# Side-chain chemistry of a minibinder against thiamine diphosphokinase

This site asks a binder to cover nonpolar side chains while satisfying the polar groups around them. The target, thiamine diphosphokinase from the Bacteroidota/Chlorobiota group, offers isoleucines and tyrosines among lysines, an aspartate and loops with exposed backbone. Any polar group that loses its water on binding needs a new partner.

Target sequence: MRNKNAVIFLNGNEPDIKIINKILTKKSLTIISADGASDYLYKHSIIPDVIIGDLDSISKKSLRYFSSINTKIIEVKEQETTDFEKALNYAKSLNIKSITVFGAVSSRIDHTLNNFSVIKRFHNKLKIKLINNDYEIFYFDKSISFKYKKNEIVSFLGLPVAYGVKTEGLKYPLNNEKLEFGVREGTLNLSISNQIKIEYKKGTMLLFRKHFLI

Starting minibinder, 92 residues: MTPRERLEAFARRAVTATPGERAVILEEFREAVARMDTGNDQPSKDALVDLFEDLVRNLNHDDSDDFKDSALDAFLNQLERAFRFAREKAAQ

Here is the predicted structure of the unmutated complex.
């Protein structure tokens, strides 16, 4: 399989099916389901290439169904890594470089924060975007420039810190400033231009922007 | 036409149909699947019907042109996946 793209379903809150369908239109897409997220895929008739995890949360019904249609089932019982990490390592083993993740953001805030930590560990090896109903969430390397609608929310955080932050096209601009978690955040900024630029010289920065897929 | 291509035609009809027409198309899809040969290299009939029922449900939920196009393309990709997995299983 020579797919450049994967989608990972985690067992948090899935976005609207319209958003998921936009991703599922991609050609040559590897679909990875983490354990109990497979129940969502079963309900919505989404056929994963692989189900991976310790298989303790997937229903017997879903497991029987996907086994019967030749979905690859990978049971990984070790408890040192999360199912998300197992799924990312699997995608990496297939030389997949670009990954969309659904179900990473949920009411279980501790799991959501852990997922931000996981993608930080992988962001220099894989291009990973977490997607919920409104936002795509990802780390970027030093500089990003993008088209955007005016008067829309853009948020960014130094995690743990980003130095030399400079922005263009935002209502509350930054010019060679520091953003540090627990000291100063870049949340709830607003676009004033159709073109946004955010850059930093050193550190790590997490970006939240609207995806407008629906 | 291959069995997959025949089933794809139902999905293309469903996109431009009304909800009432989609109910008829769904029954025609079920009949077409029922007449398919049952080989180890074919997807399960239940899986094929489930895929199409989900497509109809999604189309009835949102009638915008953009969503219809994406729902169709997602269905076609899932259908291709079902047939490919069946062939791969038979080749093992």
């Amino acid at each position: 399989m020579r797919n450049k793209n994967a989608v990972i379903f985690l067992n948090g809150n899935e976005p609207d099916i319209k958003i998921i369908n936009k991703i599922l239109t991609k050609k040559s897409l590897t679909i990875i389901s983490a354990d109990g997220a497979s129940d969502y895929l079963y309900k919505h008739s989404i056929i994963p290439d692989v189900i991976i995890g310790d298989l303790d949360s997937i229903s017997k019904k879903s497991l029987r169904y996907f086994s019967s249609i030749n979905t690859k089932i990978i049971e990984v019982k070790e408890q040192e890594t999360t199912d998300f990490e197992k799924a990312l390592n699997y995608a990496k083993s297939l030389n997949i470089k670009s990954i969309t993740v659904f179900g990473a953001v949920s009411s279980r805030i501790d799991h959501t924060l852990n997922n931000f930590s996981v993608i930080k560990r992988f962001h220099n090896k894989l291009k990973i975007k977490l997607i919920n109903n409104d936002y795509e969430i990802f780390y970027f390397d030093k500089s990003i420039s993008f088209k955007y609608k005016k008067n829309e929310i853009v948020s960014f955080l130094g995690l743990p810190v980003a130095y030399g932050v400079k922005t263009e096209g935002l209502k509350y601009p930054l010019n060679n400033e520091k953003l540090e978690f627990g000291v100063r955040e870049g949340t709830l900024n607003l676009s004033i231009s159709n073109q946004i630029k955010i850059e930093y010289k050193k550190g790590t920065m997490l970006l939240f922007r609207k995806h407008f897929l629906i | 036409m291959t069995p997959r291509e025949r089933l794809e035609a139902f999905a293309r009809r469903a996109v431009t149909a009304t909800p009432g027409e989609r109910a008829v198309i769904l029954e025609e899809f079920r009949e077409a699947v029922a007449r398919m040969d049952t080989g180890n290299d074919q997807p399960s009939k239940d899986a094929l019907v489930d895929l199409f029922e989900d497509l109809v449900r999604n189309l009835n939920h949102d009638d915008s042109d953009d969503f219809k196009d994406s729902a169709l393309d997602a269905f076609l990709n899932q259908l291709e996946r079902a047939f490919r997995f069946a062939r791969e299983k038979a080749a093992q």

All structures and binding effects here are computed, and none is measured. Each design is made from, and compared with, the best one so far, called the parent sequence.

## Helix 4 and the target's loops

Design 1 combines A74->N and N77->D, and my guess from the models is that the pair greatly weakens binding. In the parent sequence, A74 rests against target N21 and L24, while N77 hydrogen-bonds to the backbone of target L24, T25 and K26. The variant has no reliable pose. Aspartate cannot donate hydrogen bonds as asparagine does, and a larger residue at 74 may crowd the target, but the effects cannot be separated.

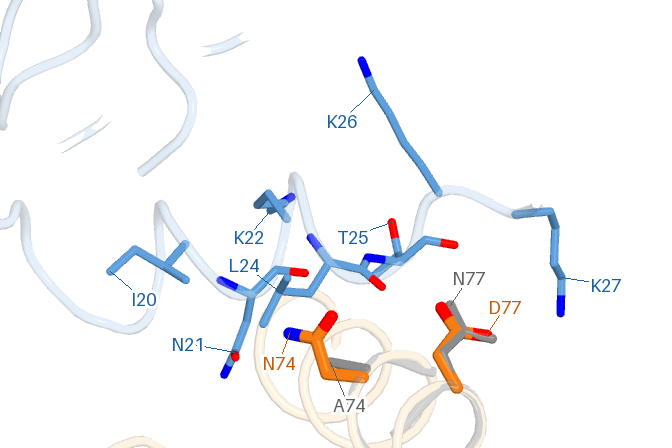
A74->N and N77->D laid onto the parent's pose, with old side chains gray, new ones orange, and target residues including N21, L24, T25 and K26 blue. These views use one predicted model apiece and draw its polar contacts as dashes; the text counts only contacts that most of the models share.

Design 2 makes N77->T and F85->S, which the calculations indicate strongly disfavor complex formation. Binder F85 normally lies against target I47, P48, D49 and N70, and its backbone bonds to N70. Again the binder cannot be placed with confidence. Threonine may be too short for the bonds of N77, and serine gives up a broad nonpolar face; either could be responsible.

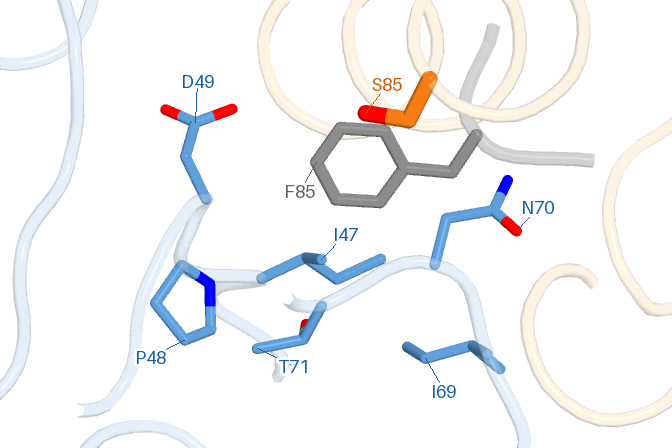
F85->S beside target I47, P48, D49 and N70.

With N58->T and K89->Y in place, design 3 is predicted to fall far below the parent sequence. On helix 3, N58 touches target I17, whereas threonine only grazes target N21. On helix 4, tyrosine keeps the contact of K89 with target N70 but loses its hydrogen bond to the target S68 backbone. Binder F85 also lets go of N70, so this end of the helix may loosen, though neither change is tested alone.

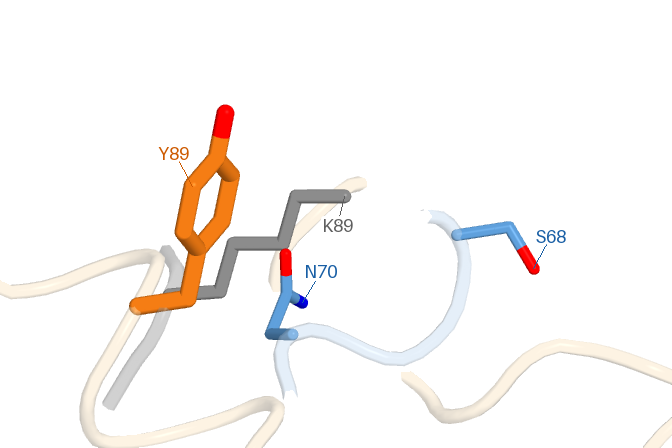
K89->Y beside target S68 and N70.

For design 4, N77->G with R81->G, the computed effect on binding is strongly unfavorable. Binder R81 ordinarily bonds to the backbone of target L29 and I47, leans on I31 and forms a salt bridge with D49. No dependable pose emerges for the variant. The glycines remove both hydrogen-bonding side chains and may also destabilize the helix.

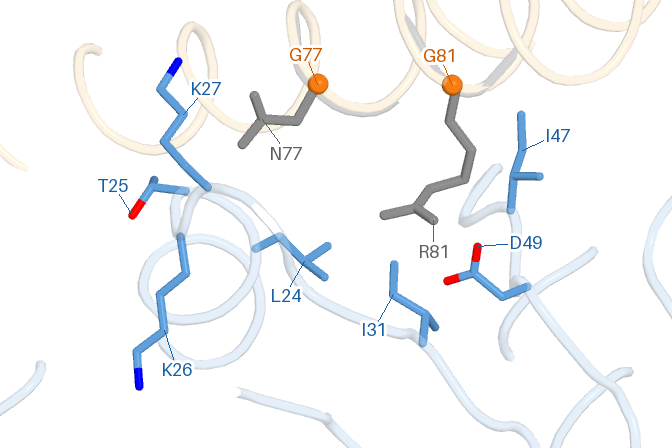
N77->G and R81->G laid onto the parent's pose, near target L24, T25, K26, I31, I47 and D49.

## Position 50 and the length of helix 4

Due to D50->R, the predicted interaction in design 5 is greatly reinforced. Aspartate at this helix 3 position offers only a bond from its backbone to target S45. Arginine keeps that, lies against target Y42 and Y65, and hydrogen-bonds to the side chain and backbone of Y42. Its length and flat, cationic tip plausibly suit these aromatic rings. This design becomes the parent sequence.

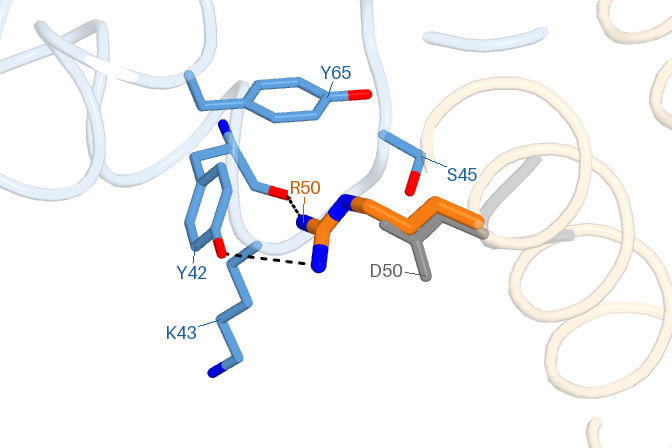
D50->R beside target Y42, S45 and Y65.

Introducing A74->N and K89->Y in design 6 is expected to lower binding sharply. N74 gains a hydrogen bond to target N21 but gives up alanine's packing against N21 and L24, while Y89 again lacks the bond to target S68. Also lost are the contacts of binder D54, D66 and N77 with target H44, K22 and T25, respectively. The new bond appears to be poor compensation, although the cost of each change remains unresolved.

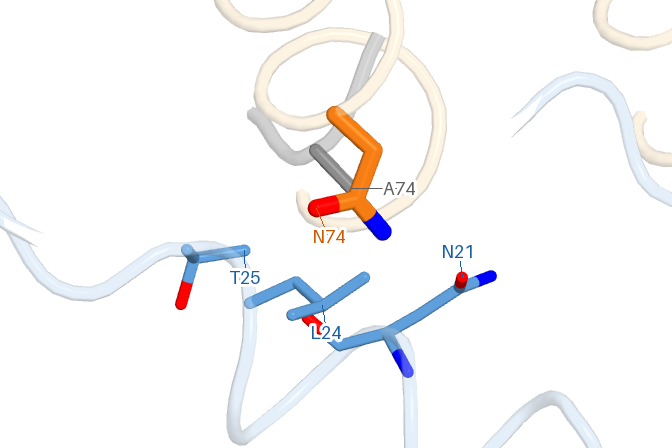
A74->N beside target N21, L24 and T25.

Design 7 makes R50->S, and my reading of the prediction is that binding weakens greatly. Serine retains the backbone bond to target S45 but reaches neither Y42 nor Y65. Since serine also lacks the original negative charge, arginine's advantage probably comes from its own contacts more than from removing aspartate. R50 stays.

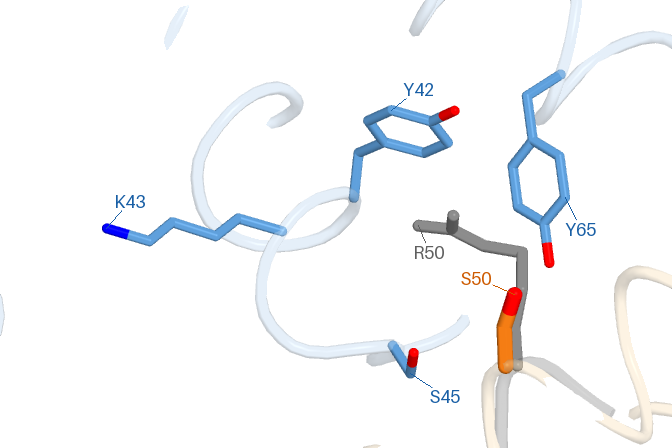
R50->S beside target Y42, S45 and Y65.

For D73->E, design 8, the calculations indicate a roughly neutral effect on complex formation. Both acids touch target T25 from helix 4, and the longer glutamate adds a salt bridge with target K27. Such a pair may gain little when water already solvates both partners well. The parent sequence keeps D73.

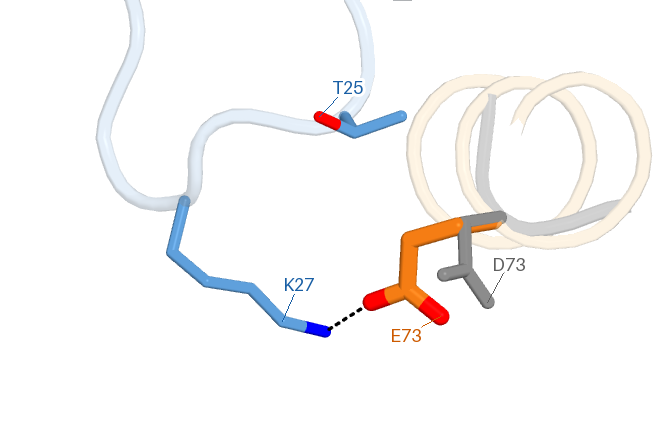
D73->E beside target T25 and K27.

## Around target I47 and D49

With F85->S alone in place, design 9 is predicted to underperform the parent sequence by a wide margin. The ring that covered target I47, P48, D49 and N70 is gone, and the modelling finds no trustworthy placement. This isolates one change from design 2 and suggests that the ring is an anchor.

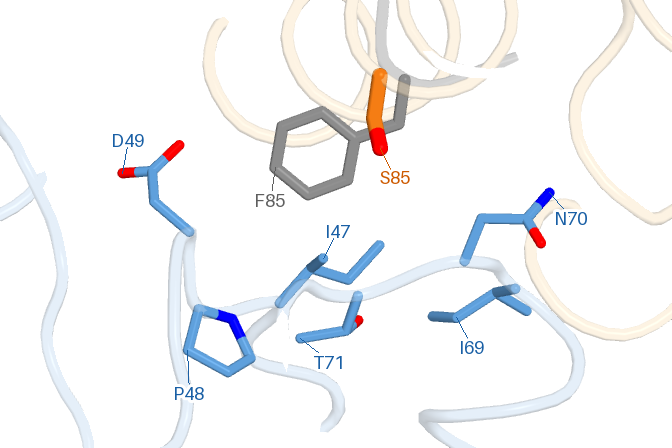
F85->S with target I47, P48, D49 and N70.

In design 10, the modelled effect of F85->Y on binding is strongly unfavorable. Tyrosine still meets target I47 and D49 and adds a hydrogen bond to D49, but it leaves P48 and N70. Binder R81 loses its bond to the target I47 backbone, and R50 its bond to the target Y42 side chain. Accommodating the hydroxyl seems to shift a ring that already fits.

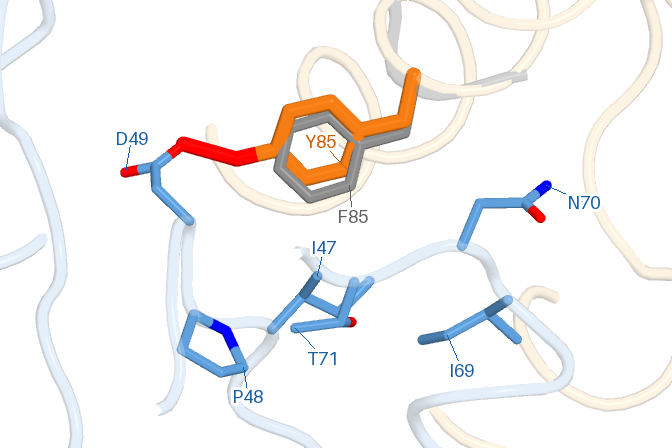
F85->Y beside target I47, P48, D49 and N70.

Due to R84->H, the computed interaction in design 11 is severely undermined. Binder R84 only brushes target D49, and histidine makes no lasting contact; the bond from binder R50 to the target Y42 side chain also disappears. Losing positive charge near D49 may matter, but the contacts do not explain so large a drop.

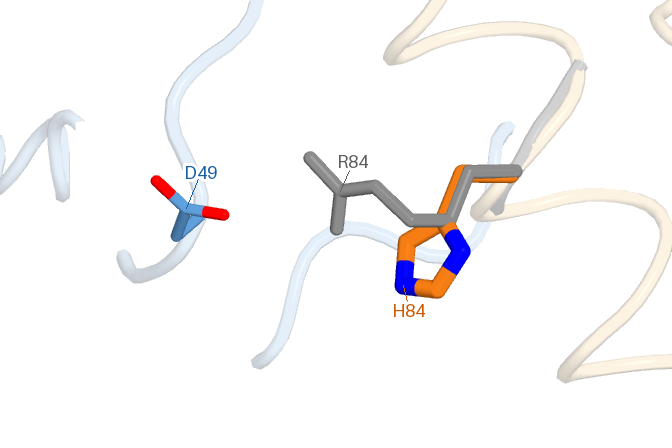
R84->H near target D49.

## Helix 3 and its neighbors on helix 4

Introducing D46->N and L51->P in design 12 is predicted to lower binding greatly. Binder D46 hardly reaches target Y65, while N46 bonds to it through its own backbone. Proline keeps the contact of L51 with target S45 but loses I47. Binder A47, D54 and R84 gain interactions, while R50, A74 and N77 each lose some. Proline distorting helix 3 is a plausible cause, though it is not isolated here.

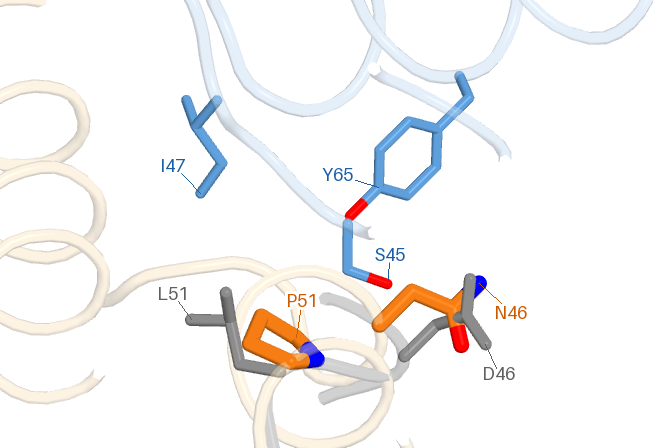
D46->N and L51->P beside target S45, I47 and Y65.

Design 13 makes D54->A, and my expectation from the models is that binding strengthens. Aspartate sits against target H44 and S45, which alanine scarcely touches, so added contact is not the explanation. Alanine may avoid the cost of partly burying an unpaired charge, and it also favors a helix. A54 joins R50 in the parent sequence.

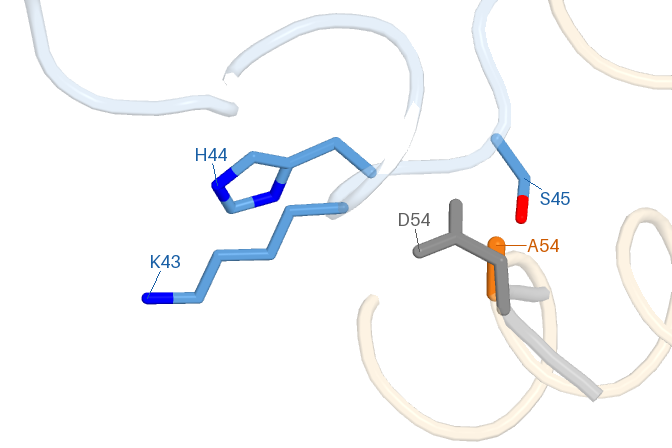
D54->A beside target K43, H44 and S45.

Design 14 carries Q78->F, which the calculations indicate disfavors complex formation. Glutamine on helix 4 hydrogen-bonds to the target I47 backbone. Phenylalanine trades that bond for packing against target Y42, S45, I46, I47, Y65 and F66. Meanwhile, binder A74 leaves target L24, and N77 loses bonds to target T25 and K27. The ring may fill its own space at the expense of the neighboring fit. Q78 stays.

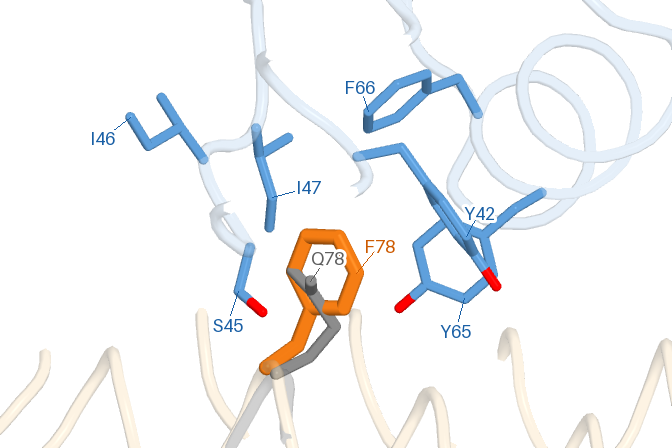
Q78->F, with the old binder laid onto the new pose, among target Y42, S45, I46, I47, Y65 and F66.

With S44->G and H61->G in place, design 15 is predicted to outperform the parent sequence. Before and after, binder position 44 only skims target I69, and position 61 has no steady partner. Elsewhere, binder P43, A47 and Q78 gain packing against target S68, I69 and I47, respectively. Binder L51 leaves target S45, and R81 and F85 lose their hydrogen bonds to target I47 and N70. Helix 3 may settle differently, but neither glycine can take individual credit. Both are carried forward.

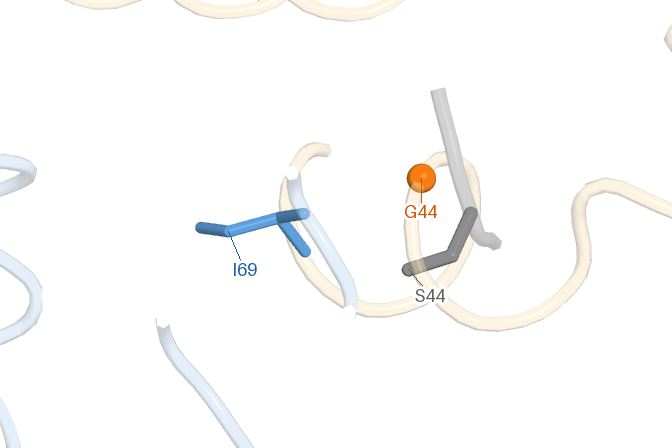
S44->G near target I69.

For S70->Y, design 16, the predicted effect on binding is about null. Serine on helix 4 touches target K22, and tyrosine extends the contact to target T25. However, binder D62 stops packing against target K18, and D66 loses its salt bridge with target K22. The gains and losses may cancel, and S70 stays.

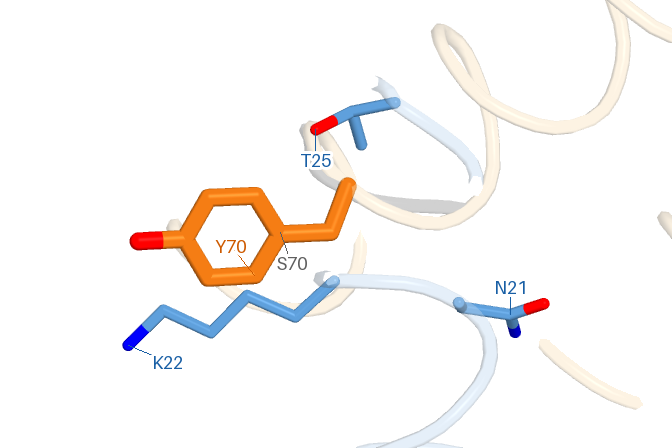
S70->Y beside target N21, K22 and T25.

## The whole interface

Design 15 is the best overall, carrying S44->G, D50->R, D54->A and H61->G. Its predicted binding is far better than that of the start, and its interface is modelled with confidence.

Final sequence: MTPRERLEAFARRAVTATPGERAVILEEFREAVARMDTGNDQPGKDALVRLFEALVRNLNGDDSDDFKDSALDAFLNQLERAFRFAREKAAQ

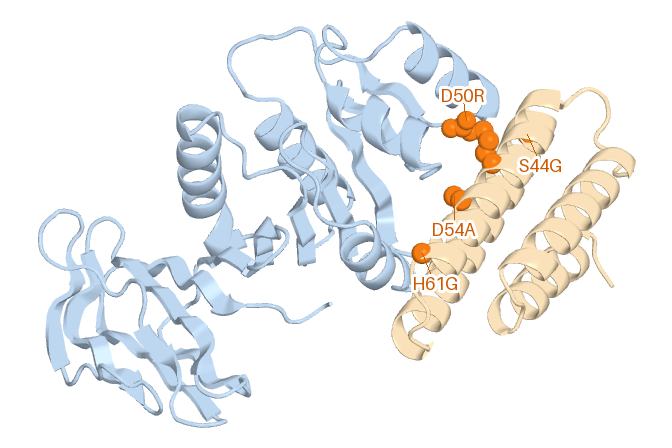
The final complex, with the target pale blue, the binder pale orange, and side chains that differ from the start as orange spheres.

The predictions favor a helix 4 that supplies hydrogen bonds to the target's backbone through amides at 77 and 78, arginine at 81 and lysine at 89, with a small residue at 74. Except at 78, that evidence comes from paired changes. Single changes support phenylalanine at 85, against target I47, and arginine at 84, which joins R81 in pairing with target D49 in the final model. On helix 3, the preference is for arginine at 50 to reach target Y42 and Y65, alanine at 54, and the glycines at 44 and 61 taken together.

The predictions argue against shrinking or hydroxylating the ring at 85, shortening the side chain at 50 and, less certainly, placing proline at 51. They also discourage trading bonds to the target's backbone for aromatic bulk, and they show no clear reward for the extra contacts tried at binder positions 70 and 73.